Mutations in a minibinder against an archaeal DUF433 domain-containing protein

The target is a DUF433 domain-containing protein from Archaea: MELIEMDPEVCGGKPILKGTRITVKLILEVLANGWTIEDIMEEYELTREQIIHAIKYAESILEKVRAVKL

The starting minibinder is: MKERVEKLIDLALDSDEAEEFFEKMNEAISLLENSKEERYKRLFENMSFYSIAVYVQLEETGDFKGLVKPNAEVVRRKFKKIANQ

A model of the two together, with the target as the first chain:
Amino acid sequence: MELIEMDPEVCGGKPILKGTRITVKLILEVLANGWTIEDIMEEYELTREQIIHAIKYAESILEKVRAVKL
Amino acid sequence: MKERVEKLIDLALDSDEAEEFFEKMNEAISLLENSKEERYKRLFENMSFYSIAVYVQLEETGDFKGLVKPNAEVVRRKFKKIANQ
């Protein structure tokens, strides 16, 4: 099941968790600021699987960027 | 295990260089990977995702200290709290 989408009508087409207005970037930012996964689940009413998918998406995109920049 | 992991967390968060930070974080994460204790499973997951979040944002900004240092004490406290549950 695809949990990440890019809809031009939502957040300027930034990658979001499907069915929400929560961007992958926001998830990364709050994690780096010291939020636990449990904090994110409570604050944004997200499942653990949604958070895992956001992180894995960010990691996969980073690997693609490195390959292109060769 | 707890004492070693907590020391590695301290070493990572006190580091001034990204390479050392990730080395210490990855070492701690590796020690936790196969634990059957719930607190260590939670710590493993939280530390792994924090490390990835730092890594991805470091590639965007290039500013390791600006990314990690302002929140280091908050992060330290959160991880050690999980380790002591």
């Amino acid at each position: 099941m695809e949990l990440i989408e890019m809809d031009p009508e939502v957040c300027g087409g930034k990658p979001i968790l499907k069915g929400t207005r929560i961007t992958v970037k926001l998830i990364l930012e709050v994690l780096a600021n010291g939020w636990t996964i449990e904090d994110i689940m409570e604050e944004y009413e997200l499942t653990r699987e949604q958070i895992i998918h956001a992180i894995k998406y960010a990691e996969s995109i980073l690997e693609k960027v490195r390959a292109v920049k060769l | 295990m707890k004492e070693r992991v907590e020391k590695l967390i301290d070493l990572a968060l006190d580091s001034d260089e990204a390479e050392e930070f990730f080395e210490k974080m990855n070492e701690a994460i590796s020690l936790l990977e196969n634990s059957k204790e719930e607190r260590y499973k939670r710590l493993f997951e939280n530390m792994s995702f924090y490390s990835i979040a730092v890594y991805v944002q470091l590639e965007e900004t290039g500013d390791f200290k600006g990314l990690v240092k302002p929140n280091a004490e908050v992060v330290r406290r959160k991880f050690k709290k999980i380790a002591n549950q």

All structures here are predicted, and every verdict on binding is computed from their interfaces rather than measured.

1. In silico, mutating the binder's phenylalanine 49 to glutamate lowers affinity sharply relative to the starting design, the first parent. Phe49, on helix 3, lies against target Leu31, Ile37, Ile52 and Ile55, whereas the glutamate design cannot be placed reliably on the target. This hydrophobic patch presumably offers a carboxylate nothing in return for the water it must shed.

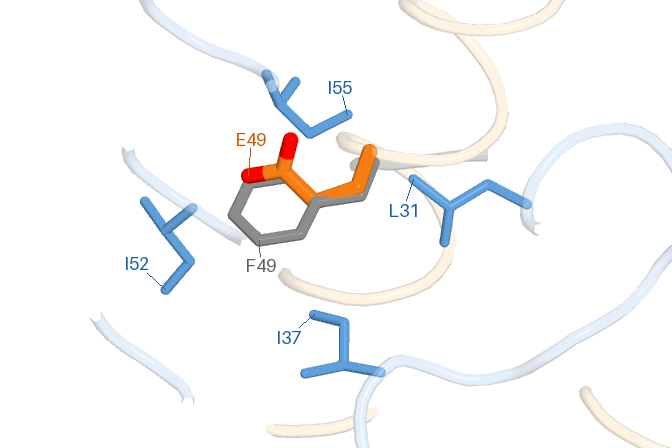
Phenylalanine 49 (gray) to glutamate (orange), with target Leu31, Ile37, Ile52 and Ile55 in blue. These views use one predicted model apiece and draw its polar contacts as dashes; the text goes by what most predictions agree on, which may be fewer bonds.

2. The predicted effect of alanine 53 to leucine is much weaker binding. The methyl group of Ala53, a turn further along helix 3, fits against target Leu28 and Leu31. With leucine no dependable complex emerges, which suggests that the helices approach too closely here to admit a larger side chain.

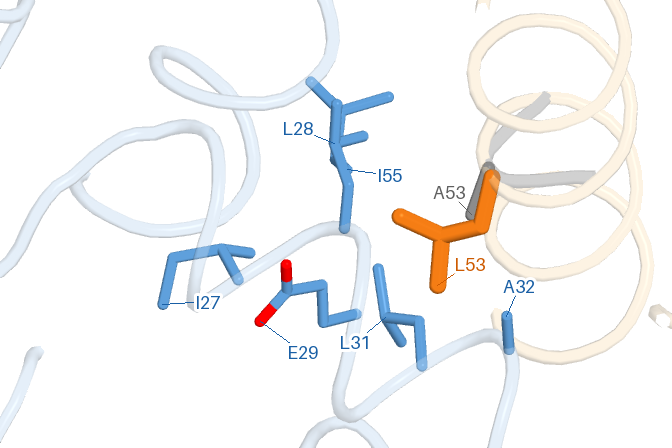
Alanine 53 to leucine, overlaid on the parent's pose, with target residues including Leu28 and Leu31.

3. Changing lysine 78 to leucine is predicted to hurt binding severely. From helix 5, Lys78 touches target Thr36 and forms a salt bridge with Asp39, while the leucine design has no convincing bound arrangement. A purely nonpolar side chain may be a poor match for these polar neighbours.

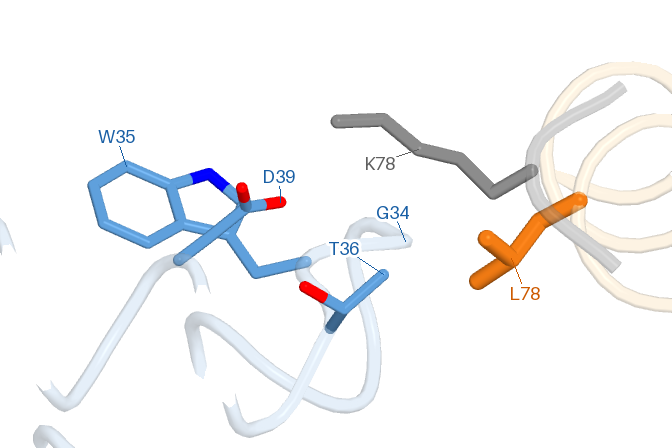
Lysine 78 to leucine, with target Gly34, Trp35, Thr36 and Asp39.

4. Versus the parent, the design with valine 54 to isoleucine is predicted to be the stronger binder. Val54 in helix 3 makes no lasting contact with the target, but Ile54 reaches target Ala32. The added carbon appears to extend the hydrophobic interface while preserving the branched shape of valine. This design becomes the parent.

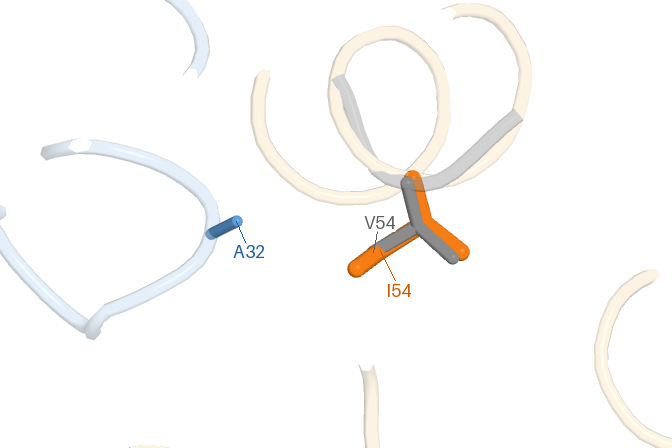
Valine 54 to isoleucine, with target Ala32.

5. Computed affinity declines when glutamine 57 is mutated to tyrosine. Gln57, in helix 3, rests on target Leu28 and hydrogen bonds to its backbone. Tyr57 touches Leu28 and Glu29 without that bond, and elsewhere binder Ala53 gains contact with target Ala32 while binder Glu45 draws away from target Ile37 and Arg48. The bulky ring may alter how the whole helix sits.

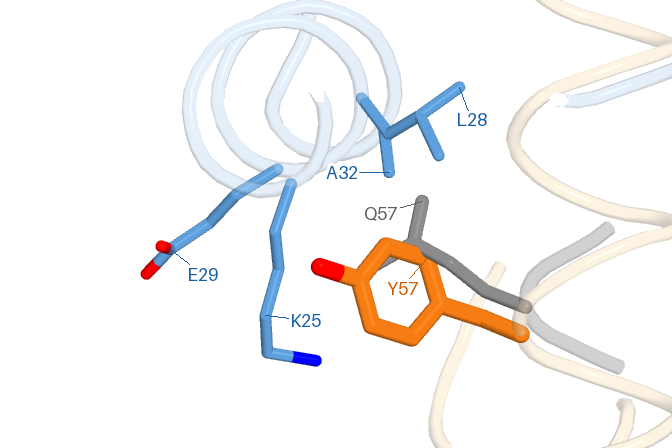
Glutamine 57 to tyrosine, with target Lys25, Leu28, Glu29 and Ala32.

6. With glutamate 59 to histidine, binding is expected to be neither stronger nor weaker. Both side chains reach from helix 3 to target Leu62, but histidine gives up a salt bridge with target Arg66. That ion pair seems to contribute little, as is common where water competes for the charges. The parent keeps Glu59.

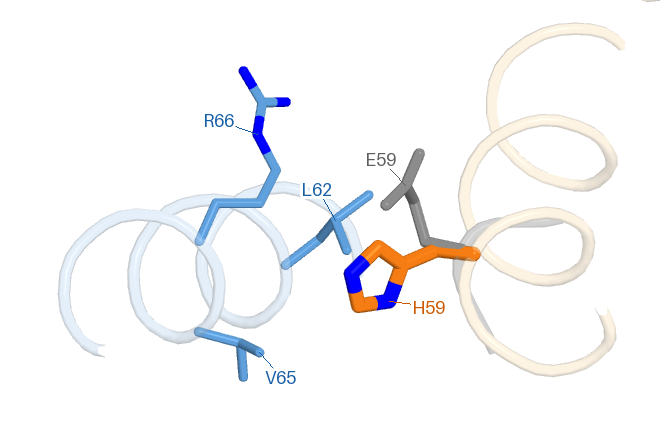
Glutamate 59 to histidine, with target Leu62, Val65 and Arg66.

7. The change of isoleucine 52 to asparagine hurts predicted binding. Ile52 in helix 3 nestles against target Ile55 and Glu59, which asparagine only grazes. Binder Val56 gains contact with target Leu62, but binder Glu45 no longer leans on target Arg48, and binder Glu60 loses its salt bridge with target Lys25. Reduced nonpolar cover over Ile55 is a plausible cause of the decline.

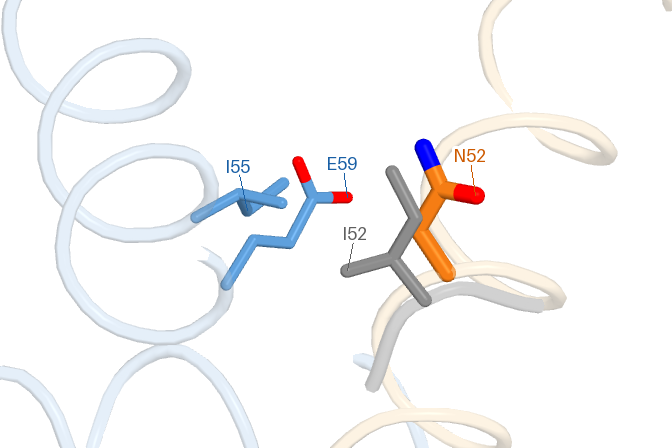
Isoleucine 52 to asparagine, with target Ile55 and Glu59.

8. The design with lysine 78 to glutamine is expected to bind about as well as the parent. The salt bridge with target Asp39 gives way to contact with Thr36, and binder Asn46 loses a hydrogen bond to target Glu38. Set beside the leucine result, this suggests that polarity matters more here than positive charge. The mutation is not carried forward.

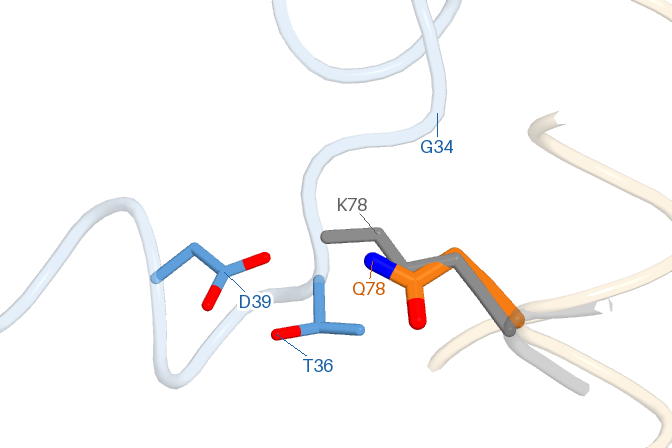
Lysine 78 to glutamine, with target Gly34, Thr36 and Asp39.

9. In silico, glutamine 57 to isoleucine improves affinity over the parent. Isoleucine stays against target Leu28 but cannot hydrogen bond to its backbone, and the salt bridge from binder Glu59 to target Arg66 also disappears. The contacts alone do not explain the gain, though a compact aliphatic group may suit Leu28 better than an amide or a large aromatic ring. This design becomes the parent.

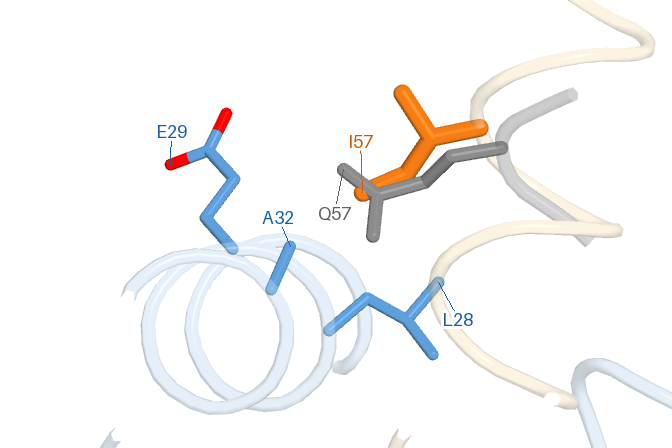
Glutamine 57 to isoleucine, with target Leu28, Glu29 and Ala32.

10. The expected effect of asparagine 46 to histidine is weaker binding. Asn46, in helix 3, sits against target Thr36 and Ile37 and hydrogen bonds to the Ile37 backbone. Histidine keeps only the Thr36 contact, and binder Arg42, Glu45 and Tyr55 each lose some packing. A backbone partner has little freedom to move, so the bond probably depends on the reach and geometry of the short amide.

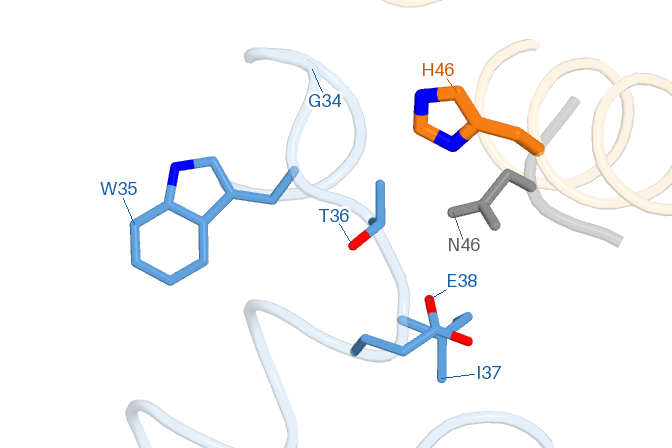
Asparagine 46 to histidine, with target Gly34 through Glu38.

11. Changing asparagine 46 to arginine is predicted to hurt binding greatly. Arginine abandons target Thr36 and Ile37 and bonds to the backbone of Gly34, which binder Lys78 now also touches. Binder Arg42 and Glu45 lose their packing against target Glu38 and Ile37, respectively. A hydrogen bond made in another place apparently cannot replace the close fit of asparagine.

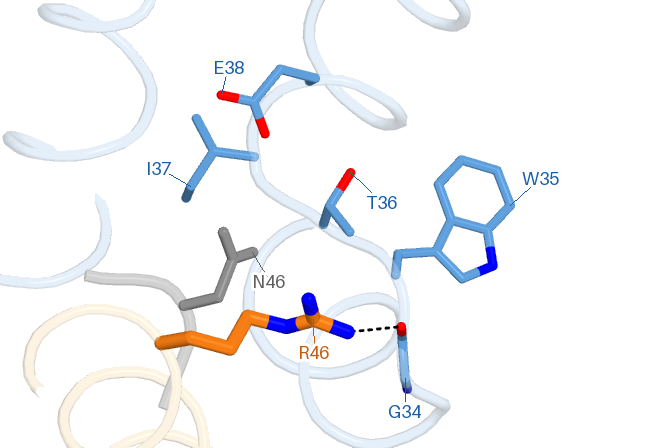
Asparagine 46 to arginine, with target Gly34 through Glu38.

12. Versus the parent, the design with phenylalanine 49 to tryptophan is modelled as a far weaker binder. The indole still meets target Ile37, Ile52 and Ile55, but exchanges Leu31 for Lys56, and binder Arg42, Glu45 and Asn46 all lose packing nearby. Since glutamate also fares badly, the patch seems to select for size and shape as well as hydrophobicity.

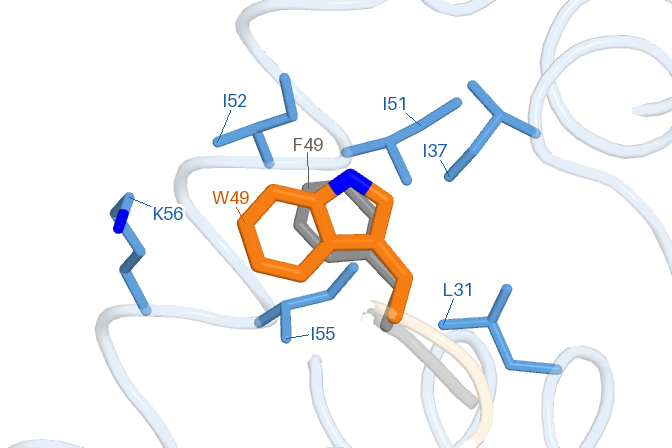
Phenylalanine 49 to tryptophan, with target residues including Leu31, Ile37, Ile52, Ile55 and Lys56.

13. Modelled affinity improves when tyrosine 55 is mutated to arginine. Tyr55, in helix 3, lies along target Leu62 and Arg66 and hydrogen bonds to the latter. Arg55 retains the Leu62 contact, loses the bond and brings its positive charge close to Arg66. These contacts would ordinarily count against the mutation, so they leave the gain unexplained. This design becomes the parent.

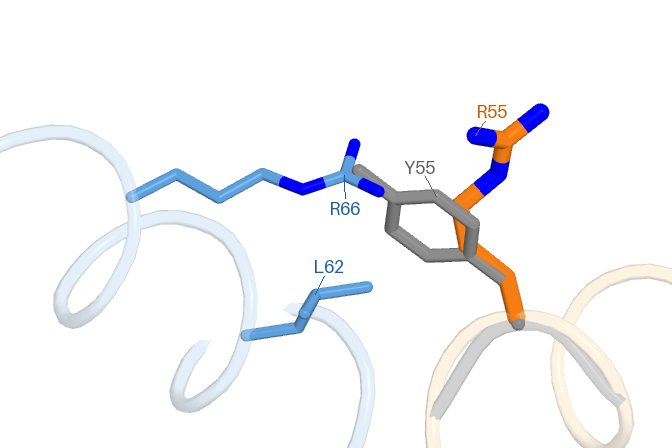
Tyrosine 55 to arginine, with target Leu62 and Arg66.

14. With asparagine 71 to tyrosine, binding is expected to become much weaker. Asn71, in a binder loop, touches target Asn33 and shares a hydrogen bond with it. The tyrosine design yields no trustworthy model of the complex. The ring may crowd a site suited to a pair of small amides, or it may disturb the loop itself.

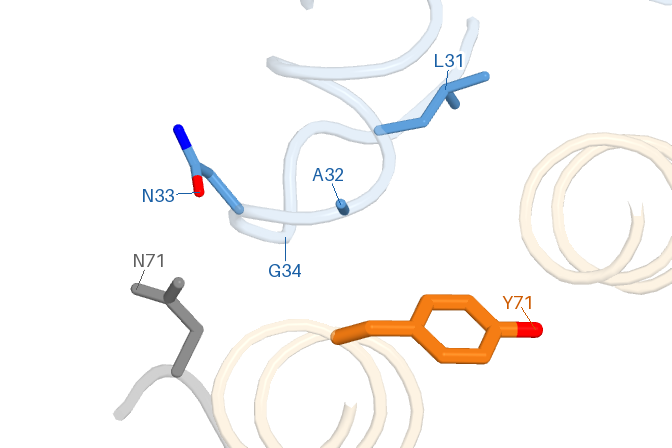
Asparagine 71 to tyrosine, overlaid on the parent's pose, with target Leu31 through Gly34.

15. The change of glutamate 60 to leucine hurts computed binding. Glu60 in helix 3 only brushes target Lys25, and leucine finds no consistent partner. Elsewhere binder Glu45 gains packing against target Arg48, and binder Glu59 pairs with target Arg66. The contacts give no clear reason for the decline, although a loose attraction to Lys25 may be lost with the negative charge.

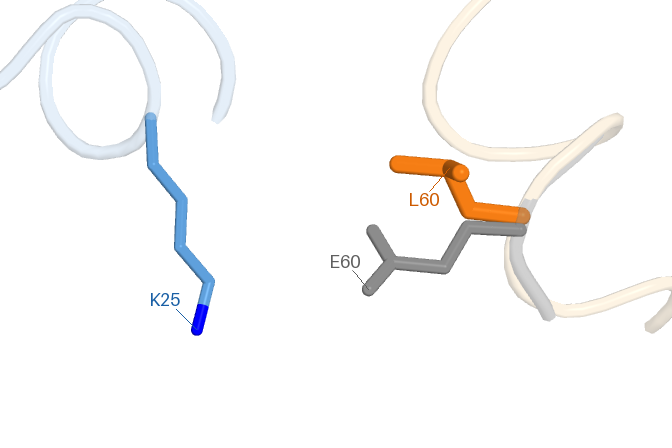
Glutamate 60 to leucine, with target Lys25.

16. The design with lysine 78 to glutamate is predicted to be about as good a binder as the parent. Contact with target Thr36 persists, while the salt bridge with Asp39 is replaced by two negative charges close together. Tolerance of a reversed charge supports the inference that this position needs a hydrophilic side chain more than an ion pair. The parent keeps Lys78.

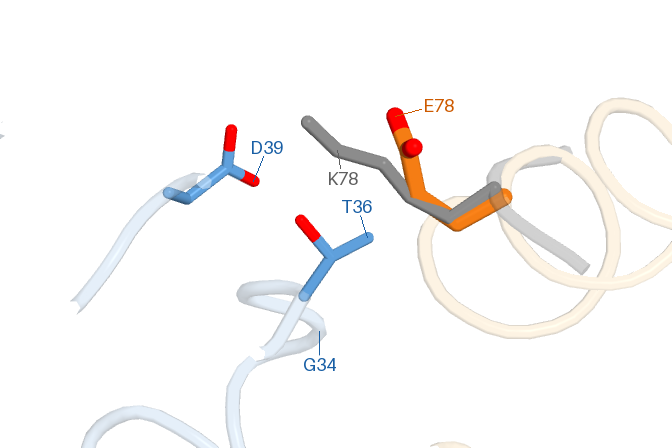
Lysine 78 to glutamate, with target Gly34, Thr36 and Asp39.

17. In silico, asparagine 71 to phenylalanine brings a steep decline in affinity. The phenyl ring cannot reproduce the hydrogen bond to target Asn33, and the binder's position on the target becomes uncertain. Tyrosine behaves alike despite its hydroxyl, which points to aromatic bulk or the missing amide as the shared problem.

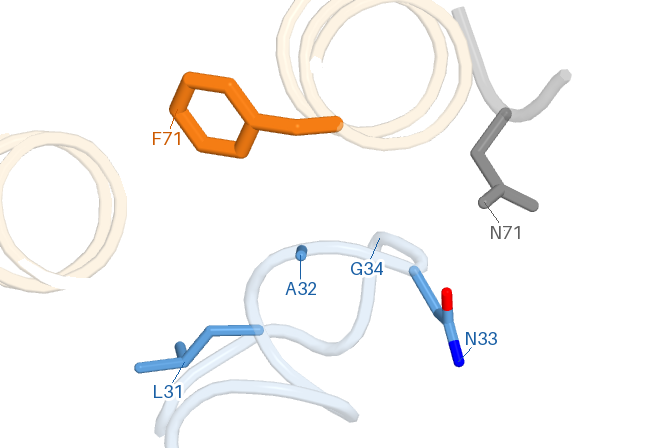
Asparagine 71 to phenylalanine, overlaid on the parent's pose, with target Leu31 through Gly34.

18. The predicted effect of leucine 67 to phenylalanine is far weaker binding. Leu67, in helix 4, scarcely reaches target Ala32. Phenylalanine makes fuller contact there, but binder Ile57 parts from target Leu28. The ring may act as a wedge, gaining local contact at the expense of the fit along helix 3.

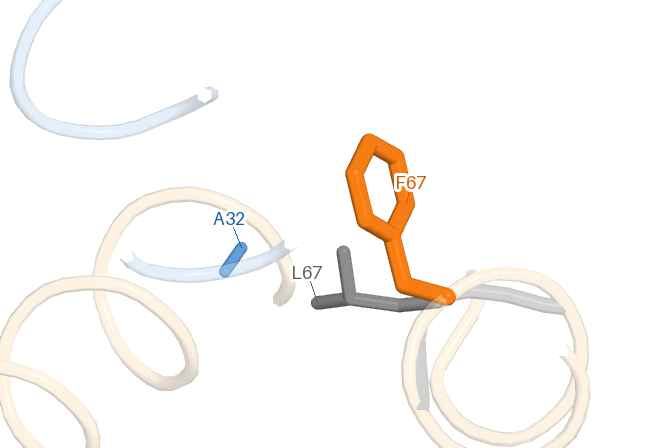
Leucine 67 to phenylalanine, with target Ala32.

The best overall is design 13, which combines valine 54 to isoleucine, glutamine 57 to isoleucine and tyrosine 55 to arginine. Its interface is modelled with confidence, and it is predicted to bind far better than the starting design.

Its sequence is: MKERVEKLIDLALDSDEAEEFFEKMNEAISLLENSKEERYKRLFENMSFYSIAIRVILEETGDFKGLVKPNAEVVRRKFKKIANQ

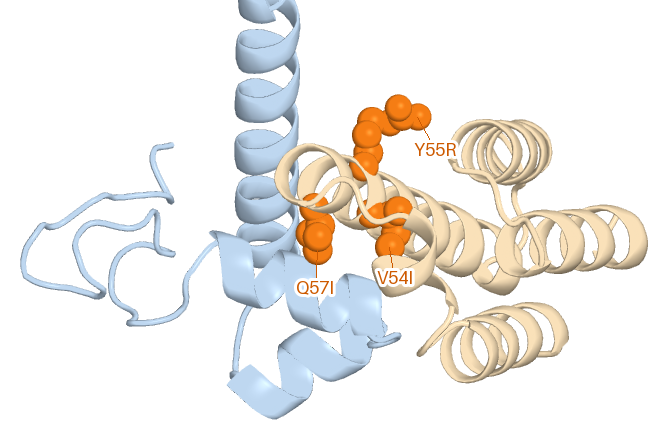
The whole final complex, with the target pale blue, the binder pale orange and the mutated side chains Ile54, Arg55 and Ile57 as orange spheres.

Against this target, the predictions favor a binder helix that lays closely sized nonpolar side chains along the hydrophobic surface. Binder Phe49 covers target Leu31, Ile37, Ile52 and Ile55, with binder Ile52 alongside and a small Ala53 where the helix meets target Leu28 and Leu31. Isoleucines at binder positions 54 and 57 suit target Ala32 and Leu28, respectively. Arginine is preferred to tyrosine at binder position 55, for reasons the contacts do not reveal.

Around this core, the predictions favor short amides that form specific hydrogen bonds: binder Asn46 to the backbone of target Ile37, and binder Asn71 to target Asn33. Binder position 78 accepts lysine, glutamine or glutamate, and position 59 tolerates histidine, so their salt bridges appear dispensable. The changes to avoid in the binder are charge or polarity at 49 and 52, leucine at the polar positions 60 and 78, and added bulk at 46, 49, 53, 57, 67 and 71.